# Side-chain changes in a minibinder for a phosphotyrosine protein phosphatase I domain-containing protein

Target sequence: MKEKNYLFVCVENAGRSKMAEAFARHIGMNAKSAGTIPSSSVNSMVAQAMKERGIDLTDSRPVMLDDNLINWADMVIIMGCSLQDACPAPVLAAMQKKIVDWNIPDPKGKTMDEVRSIRDTIEKKVLQLAGEVAQINRKK

Starting binder sequence: SFFEERFGFDPEIREAFRLLEAGRYEDYLRILREKAARNPDPEAVLDKAYKIFLVEMIRKHAAR

Modelled complex:
Amino acid sequence: MKEKNYLFVCVENAGRSKMAEAFARHIGMNAKSAGTIPSSSVNSMVAQAMKERGIDLTDSRPVMLDDNLINWADMVIIMGCSLQDACPAPVLAAMQKKIVDWNIPDPKGKTMDEVRSIRDTIEKKVLQLAGEVAQINRKK
Amino acid sequence: SFFEERFGFDPEIREAFRLLEAGRYEDYLRILREKAARNPDPEAVLDKAYKIFLVEMIRKHAAR
Repeated sequence: MKEKNYLFVCVENAGRSKMAEAFARHIGMNAKSAGTIPSSSVNSMVAQAMKERGIDLTDSRPVMLDDNLINWADMVIIMGCSLQDACPAPVLAAMQKKIVDWNIPDPKGKTMDEVRSIRDTIEKKVLQLAGEVAQINRKK
Repeated sequence: SFFEERFGFDPEIREAFRLLEAGRYEDYLRILREKAARNPDPEAVLDKAYKIFLVEMIRKHAAR
């Protein structure tokens, strides 16, 4: 059975998608992340919040989302976009469950406690995703 | 167009995406960052461009 490729996407690739990528990799998932308008570095409060979980983002850098990453991915997780407001429902329904929107608040400009809450939400969603994958693999 | 109905017309954002399609990623980023820096609500600019990017990627991928 082939391990699935997960791509986490947000605007700057400096917060939400970096946290999701890191948690996913930590539990053995094949994960990457990218931004549509990448910033120069990971958000410093995000890096601190992840360090509190024993995950070091010191050398992690935002990267541009491109066609190569989309083609590599089996599943694309959007950290927040409200795609139903932006994309016609029949187009979304025609996708092969490749794209999922998690609707996670942006940590930019938040307090450290708010950033920690966002981190914990993302960790929970990654663990839920991993549990769903494990269930699917056991049925095959 | 669908994008103009949903996102409104913005010639700078349209130009940024034309440059992106032409492979001029640095120009795409520069235009959007400069536009955001001039706007009283920079996050609104970035969020609009983000939604357009994702919709275009979805449409491109669905067509294949």

Nothing here rests on a binding measurement; every structure and effect is a prediction.

## K60S

The predicted effect of K60S is a large loss of target engagement relative to the starting design, which remains the baseline. In helix 4 of the binder, K60 forms a salt bridge with target D67. Serine is short and uncharged, and the mutant has no reliably modeled binding position. The charge pair probably helps anchor this end of the helix.

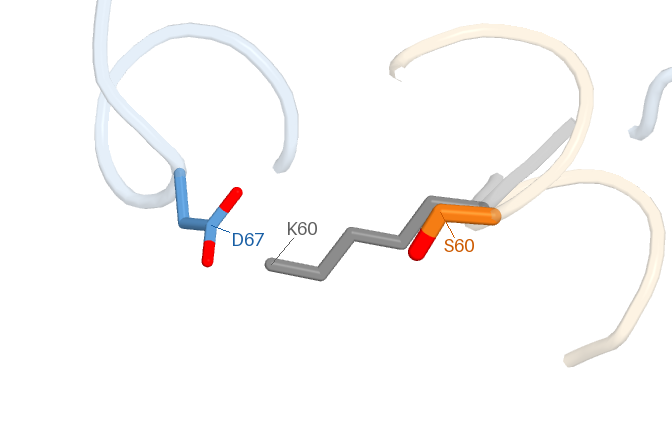
K60S beside target D67, with the old side chain in gray, the new one in orange and target residues in blue. Dashes in these pictures mark polar contacts in a single prediction; the description keeps to bonds found in a majority of the models.

## L20A

With L20A, predicted binding suffers greatly. L20, in binder helix 2, only grazes target M64, yet the alanine mutant yields no dependable complex. So light a contact hardly explains the loss; leucine may also support the binder's own fold.

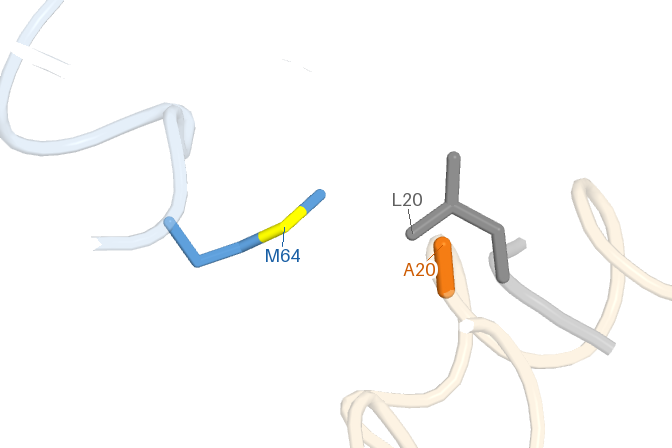
L20A near target M64.

## V55H

Under V55H, binding rises in the model, and this mutant becomes the baseline. In binder helix 4, histidine lies against target A86 and C87, just as valine does. The gains appear in binder helix 1: F2 reaches target C87, and R6 adds packing and a salt bridge with target D85, although binder L54 loses target L83. The larger, more polar ring may help by adjusting how the binder sits on this patch.

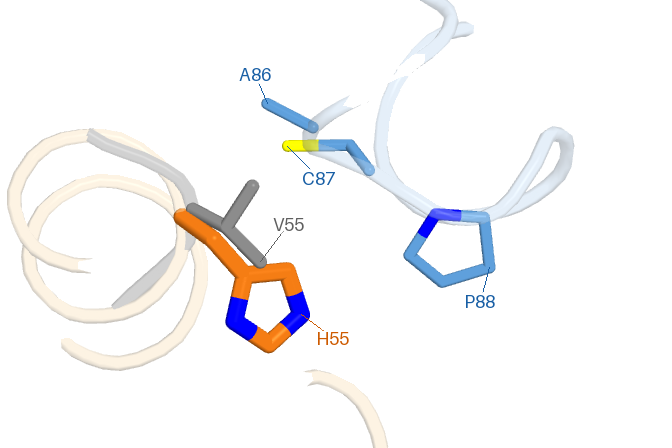
V55H with target A86, C87 and P88.

## K51F

When K51F is modeled, the complex is destabilized. Binder K51, in helix 4, rests on target C81. Phenylalanine keeps that contact and spreads onto target L83, A86 and C87, but binder F2 loses C87, and binder R6 loses its packing and backbone hydrogen bond with target D85. The added hydrophobic contact seems to come at the expense of helix 1.

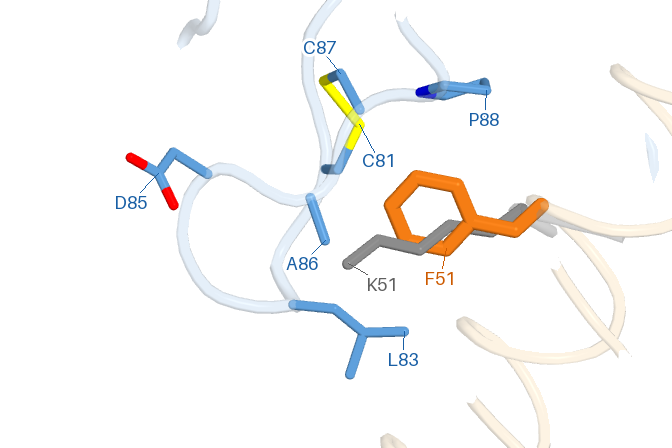
K51F with target C81, L83 and the stretch from D85 to P88.

## I58M

I58M leaves predicted engagement comparable to the baseline and is not kept. Binder I58, in helix 4, sits among target C87, M95 and I99. The longer, flexible methionine also reaches target L83, A86 and L92, and new hydrogen bonds to the target backbone appear elsewhere. This hydrophobic pocket apparently accepts either shape without rewarding the extra reach.

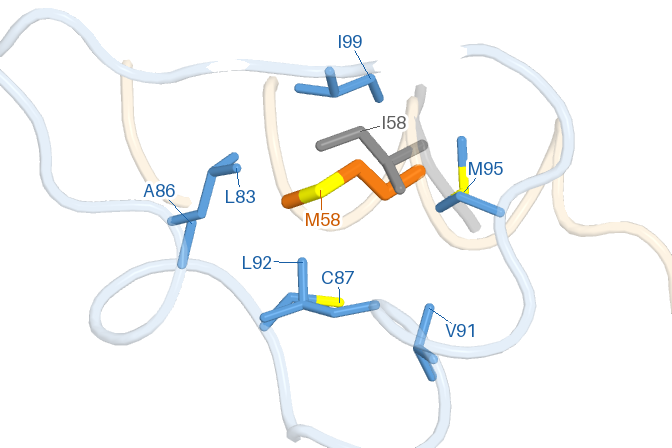
I58M among target L83, A86, C87, V91, L92, M95 and I99.

## R33M

As for R33M, binding is predicted to suffer. From binder helix 3, R33 donates a hydrogen bond to the backbone of P38 in a target loop. Methionine cannot do this and merely brushes target I37. Farther away, binder R6 loosens on target D85 and binder H55 loses target C87, suggesting that the change is felt across the interface.

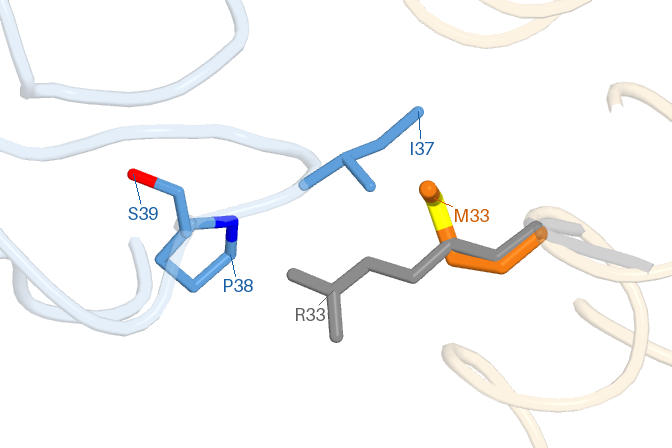
R33M beside target I37, P38 and S39.

## F53M

Modeled binding drops sharply with F53M. Binder F53, in helix 4, lies across target loop residues T36, M64 and L65. With methionine, no convincing bound arrangement emerges. Hydrophobicity alone seems insufficient where a flat, rigid ring spans two loops.

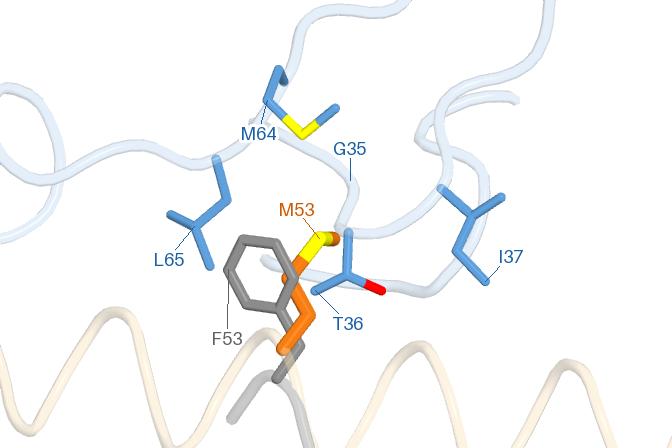
F53M laid onto the baseline pose, with target G35, T36, I37, M64 and L65.

## L20F

Modeling L20F gives a less stable complex. Phenylalanine turns leucine's glancing contact with target M64 into real packing, but binder F53 loses M64, and binder R6 loses its hydrogen bond to the target D85 backbone. The new ring may compete with F53 for the same methionine. With both a smaller and a larger replacement faring worse, leucine appears to be a good size here.

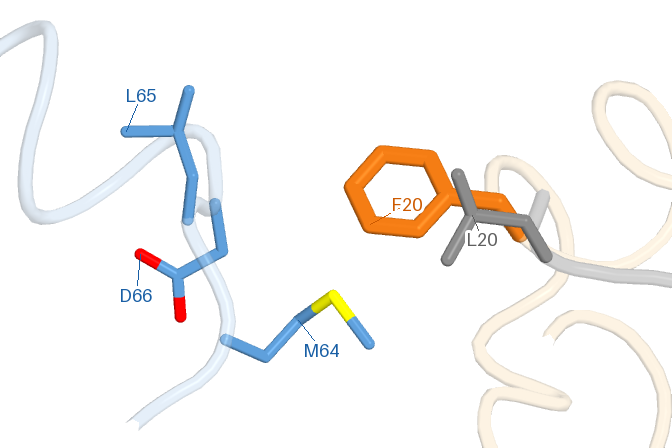
L20F with target M64, L65 and D66.

## R33V

The computed effect of R33V is greatly reduced engagement. Valine cannot replace arginine's hydrogen bond to the target P38 backbone, and the mutant finds no trustworthy placement. Methionine lacks that bond too and fares less badly, so valine's short, branched shape, which helices disfavor, may add to the cost.

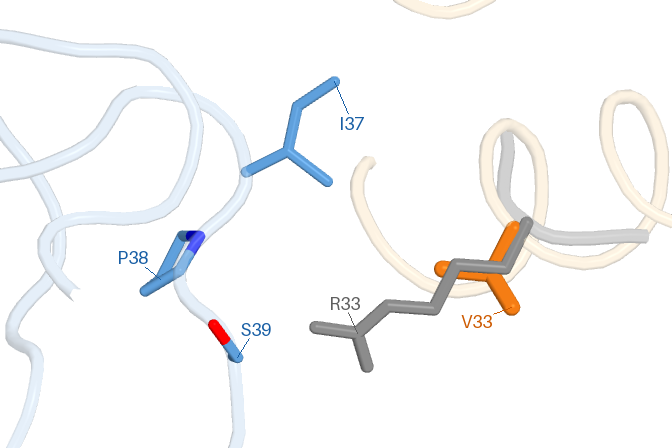
R33V laid onto the baseline pose, with target I37, P38 and S39.

## L54M

In the case of L54M, predicted binding weakens. Binder L54, in helix 4, touches I78 on a target strand and C81 in the following loop. Methionine holds on to I78 only. Leucine's forked tip probably fills this space better than an unbranched chain.

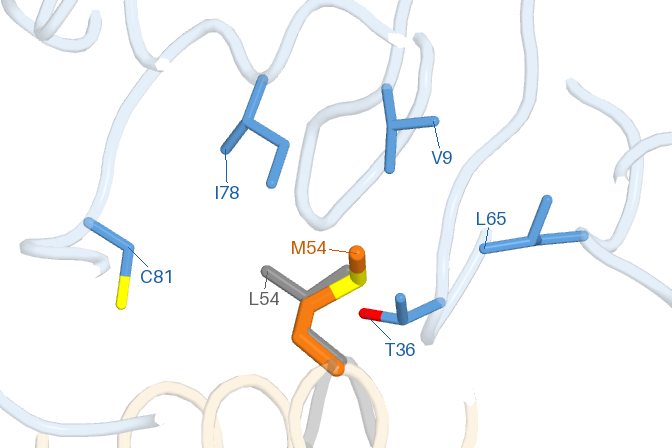
L54M with target V9, T36, L65, I78 and C81.

## Y50K

With Y50K, binding falls steeply, per the model. Binder Y50, in helix 4, nestles against target C10, V11, T36 and C81 and hydrogen-bonds to the backbone of target G80. The lysine mutant cannot be placed on the target with confidence. A flexible, charged chain is likely a poor substitute for a ring in this uncharged recess.

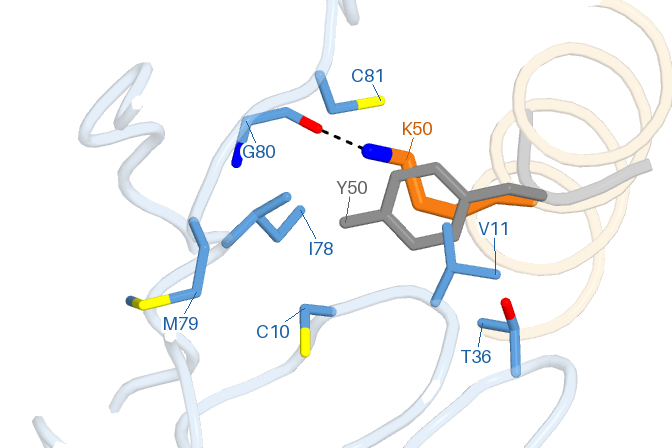
Y50K with target C10, V11, T36 and the stretch from I78 to C81.

## R33H

When R33H is modeled, the complex is about as stable as the baseline, which keeps arginine. Histidine gives up the hydrogen bond to target P38 but settles against target I37. Binder L29 gains target P38, while binder F2 loses target C87. The hydrogen bond is thus dispensable, perhaps because packing can compensate: histidine gets a hold on this loop that neither methionine nor valine achieves.

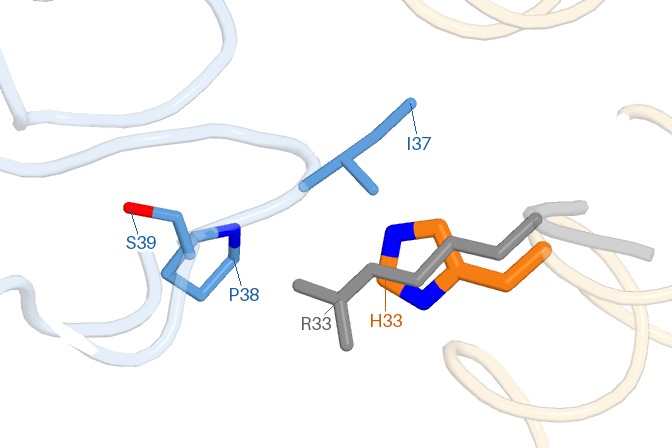
R33H beside target I37, P38 and S39.

## K51E

K51E reduces predicted engagement relative to the baseline. Glutamate trades lysine's packing on target C81 for a hydrogen bond to target S82. Binder F2 leaves target C87 and P88, and binder R6 no longer rests on target D85. Repulsion from D85 is plausible, but the neutral K51F also loses ground, and the two mutants share a weakened grip by helix 1.

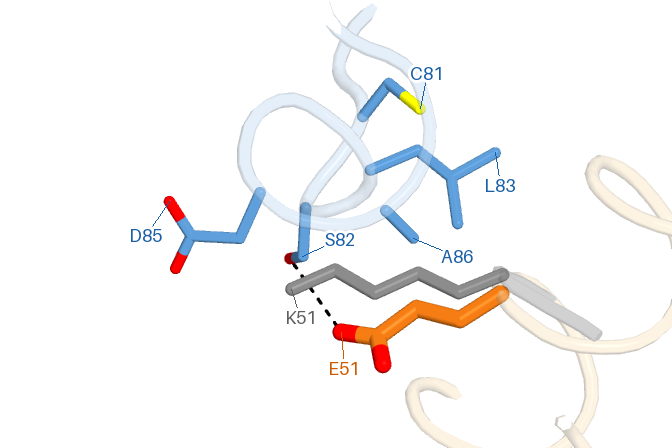
K51E with target C81, S82, L83, D85 and A86.

## A49E

On A49E, the prediction is that binding suffers severely. Binder A49, in helix 4, makes only faint contact with target I37, and glutamate leaves the model without a credible complex. There may be too little room for a larger, charged group beside this hydrophobic residue.

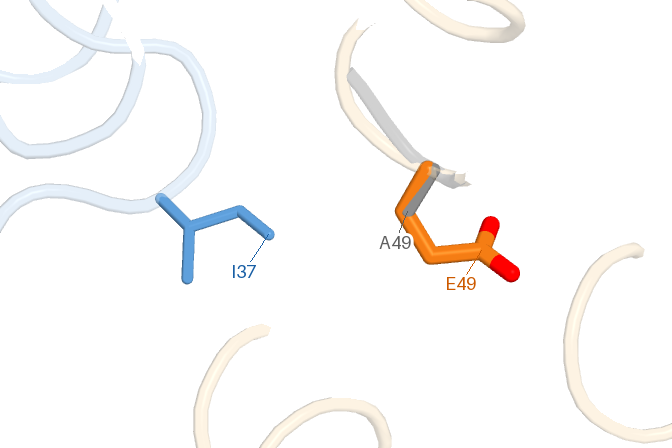
A49E near target I37.

## Y50H

Y50H raises modeled binding and joins V55H in the baseline. Histidine preserves tyrosine's packing on target C10, V11, T36 and C81, and exchanges the hydrogen bond to the target G80 backbone for one to T36. Together with Y50K, this suggests that the recess suits a ring able to hydrogen-bond, and that the smaller ring fits better.

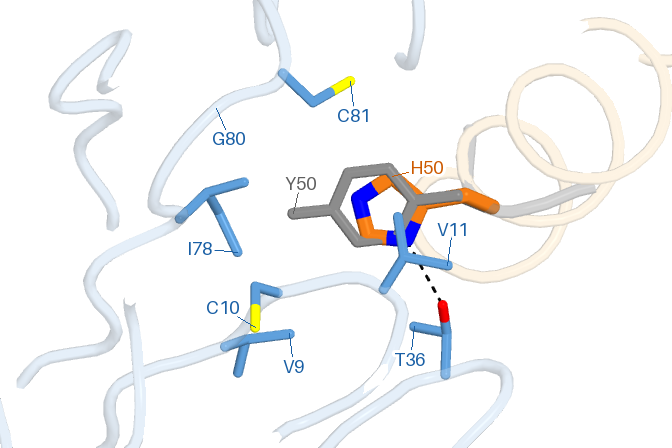
Y50H with target V9, C10, V11, T36, I78, G80 and C81.

## H61L

In the model, H61L stabilizes the complex, and it is carried into the baseline. Near the end of binder helix 4, histidine touches target I70, whereas leucine touches both I70 and M95. Its neighbors shift too: binder M57 gains target V76, binder K60 gains I70, and binder R64 hydrogen-bonds to the I70 backbone, though binder I58 loses target L92 and M95. An unfavorable approach between binder E43 and target D106 also disappears. A nonpolar side chain likely seats the helix better on this hydrophobic surface.

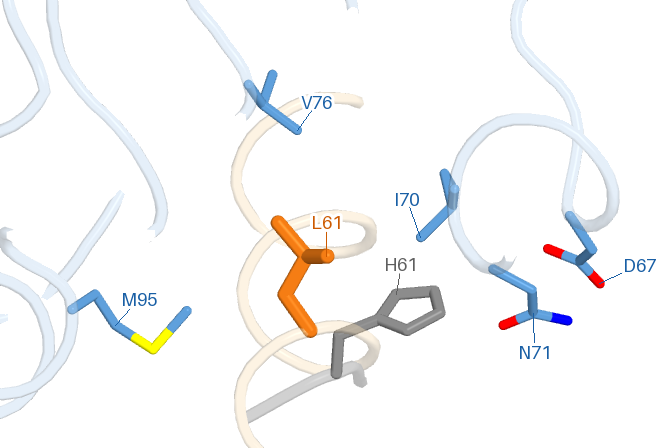
H61L with target D67, I70, N71, V76 and M95.

## F53I

The predicted effect of F53I is weaker engagement, so phenylalanine stays. In this baseline, binder F53 contacts target T36 and L65; isoleucine retains only T36. Binder L29 also loses target M64, binder H50 loses target C10, and binder E43 loses its salt bridge with target K108. New contacts from binder F2 and L61 do not make up the difference. As with F53M, the ring's breadth seems hard to replace.

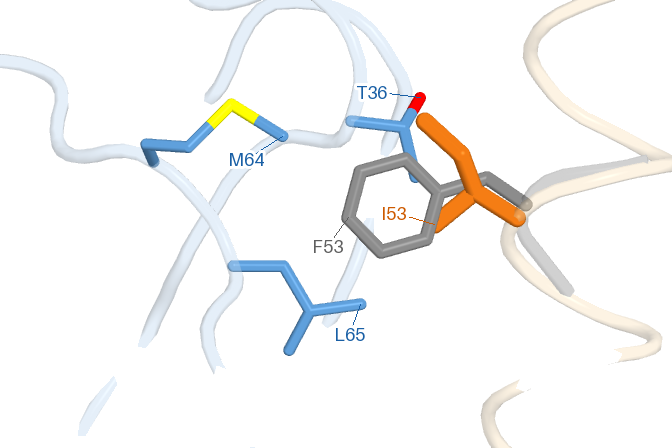
F53I with target T36, M64 and L65.

## The resulting design: Y50H+V55H+H61L

The best design carries Y50H+V55H+H61L. It is predicted to bind far better than the starting design, and its interface is modeled with confidence.

Final binder sequence: SFFEERFGFDPEIREAFRLLEAGRYEDYLRILREKAARNPDPEAVLDKAHKIFLHEMIRKLAAR

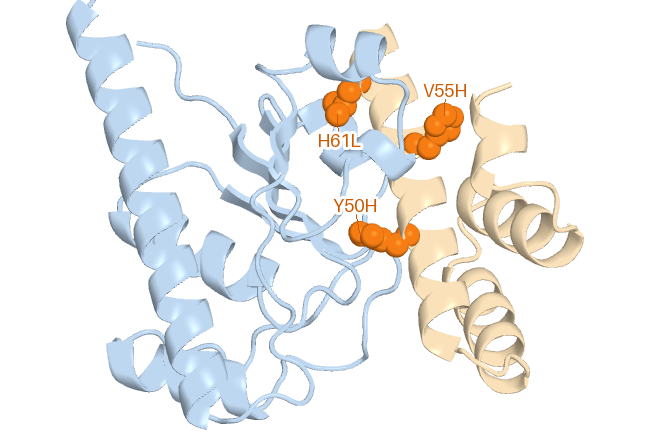
The whole final complex, with the target in pale blue, the binder in pale orange and the side chains that differ from the start as orange spheres.

## What this target wants from a binder

Binder helix 4 carries most of the modeled interface. The predictions favor a compact, hydrogen-bonding ring at binder position 50, facing target C10, V11, T36 and C81, and phenylalanine at 53, across target T36 and L65. They favor histidine at 55, which in the final model bonds to the target A86 backbone. The hydrophobic surface formed by target I70, I78, M95 and I99 suits leucine at binder positions 54 and 61, and isoleucine or methionine at 58.

Positive charge is favored near the target's aspartates. In the final model, binder K60 pairs with target D67, and binder K51 and R6 pair with target D85. R6 is never changed itself, but its contacts erode in several mutants with weaker predicted binding. On the flank, binder position 20 does best with leucine, and position 33 accepts arginine or histidine.

The predictions argue against shrinking binder L20 or K60, removing the rings at 50 or 53, placing glutamate at 49 or 51, using methionine at 33 or 54, and using valine at 33. They also disfavor phenylalanine at 20 or 51, where new local packing comes with the loss of established contacts elsewhere.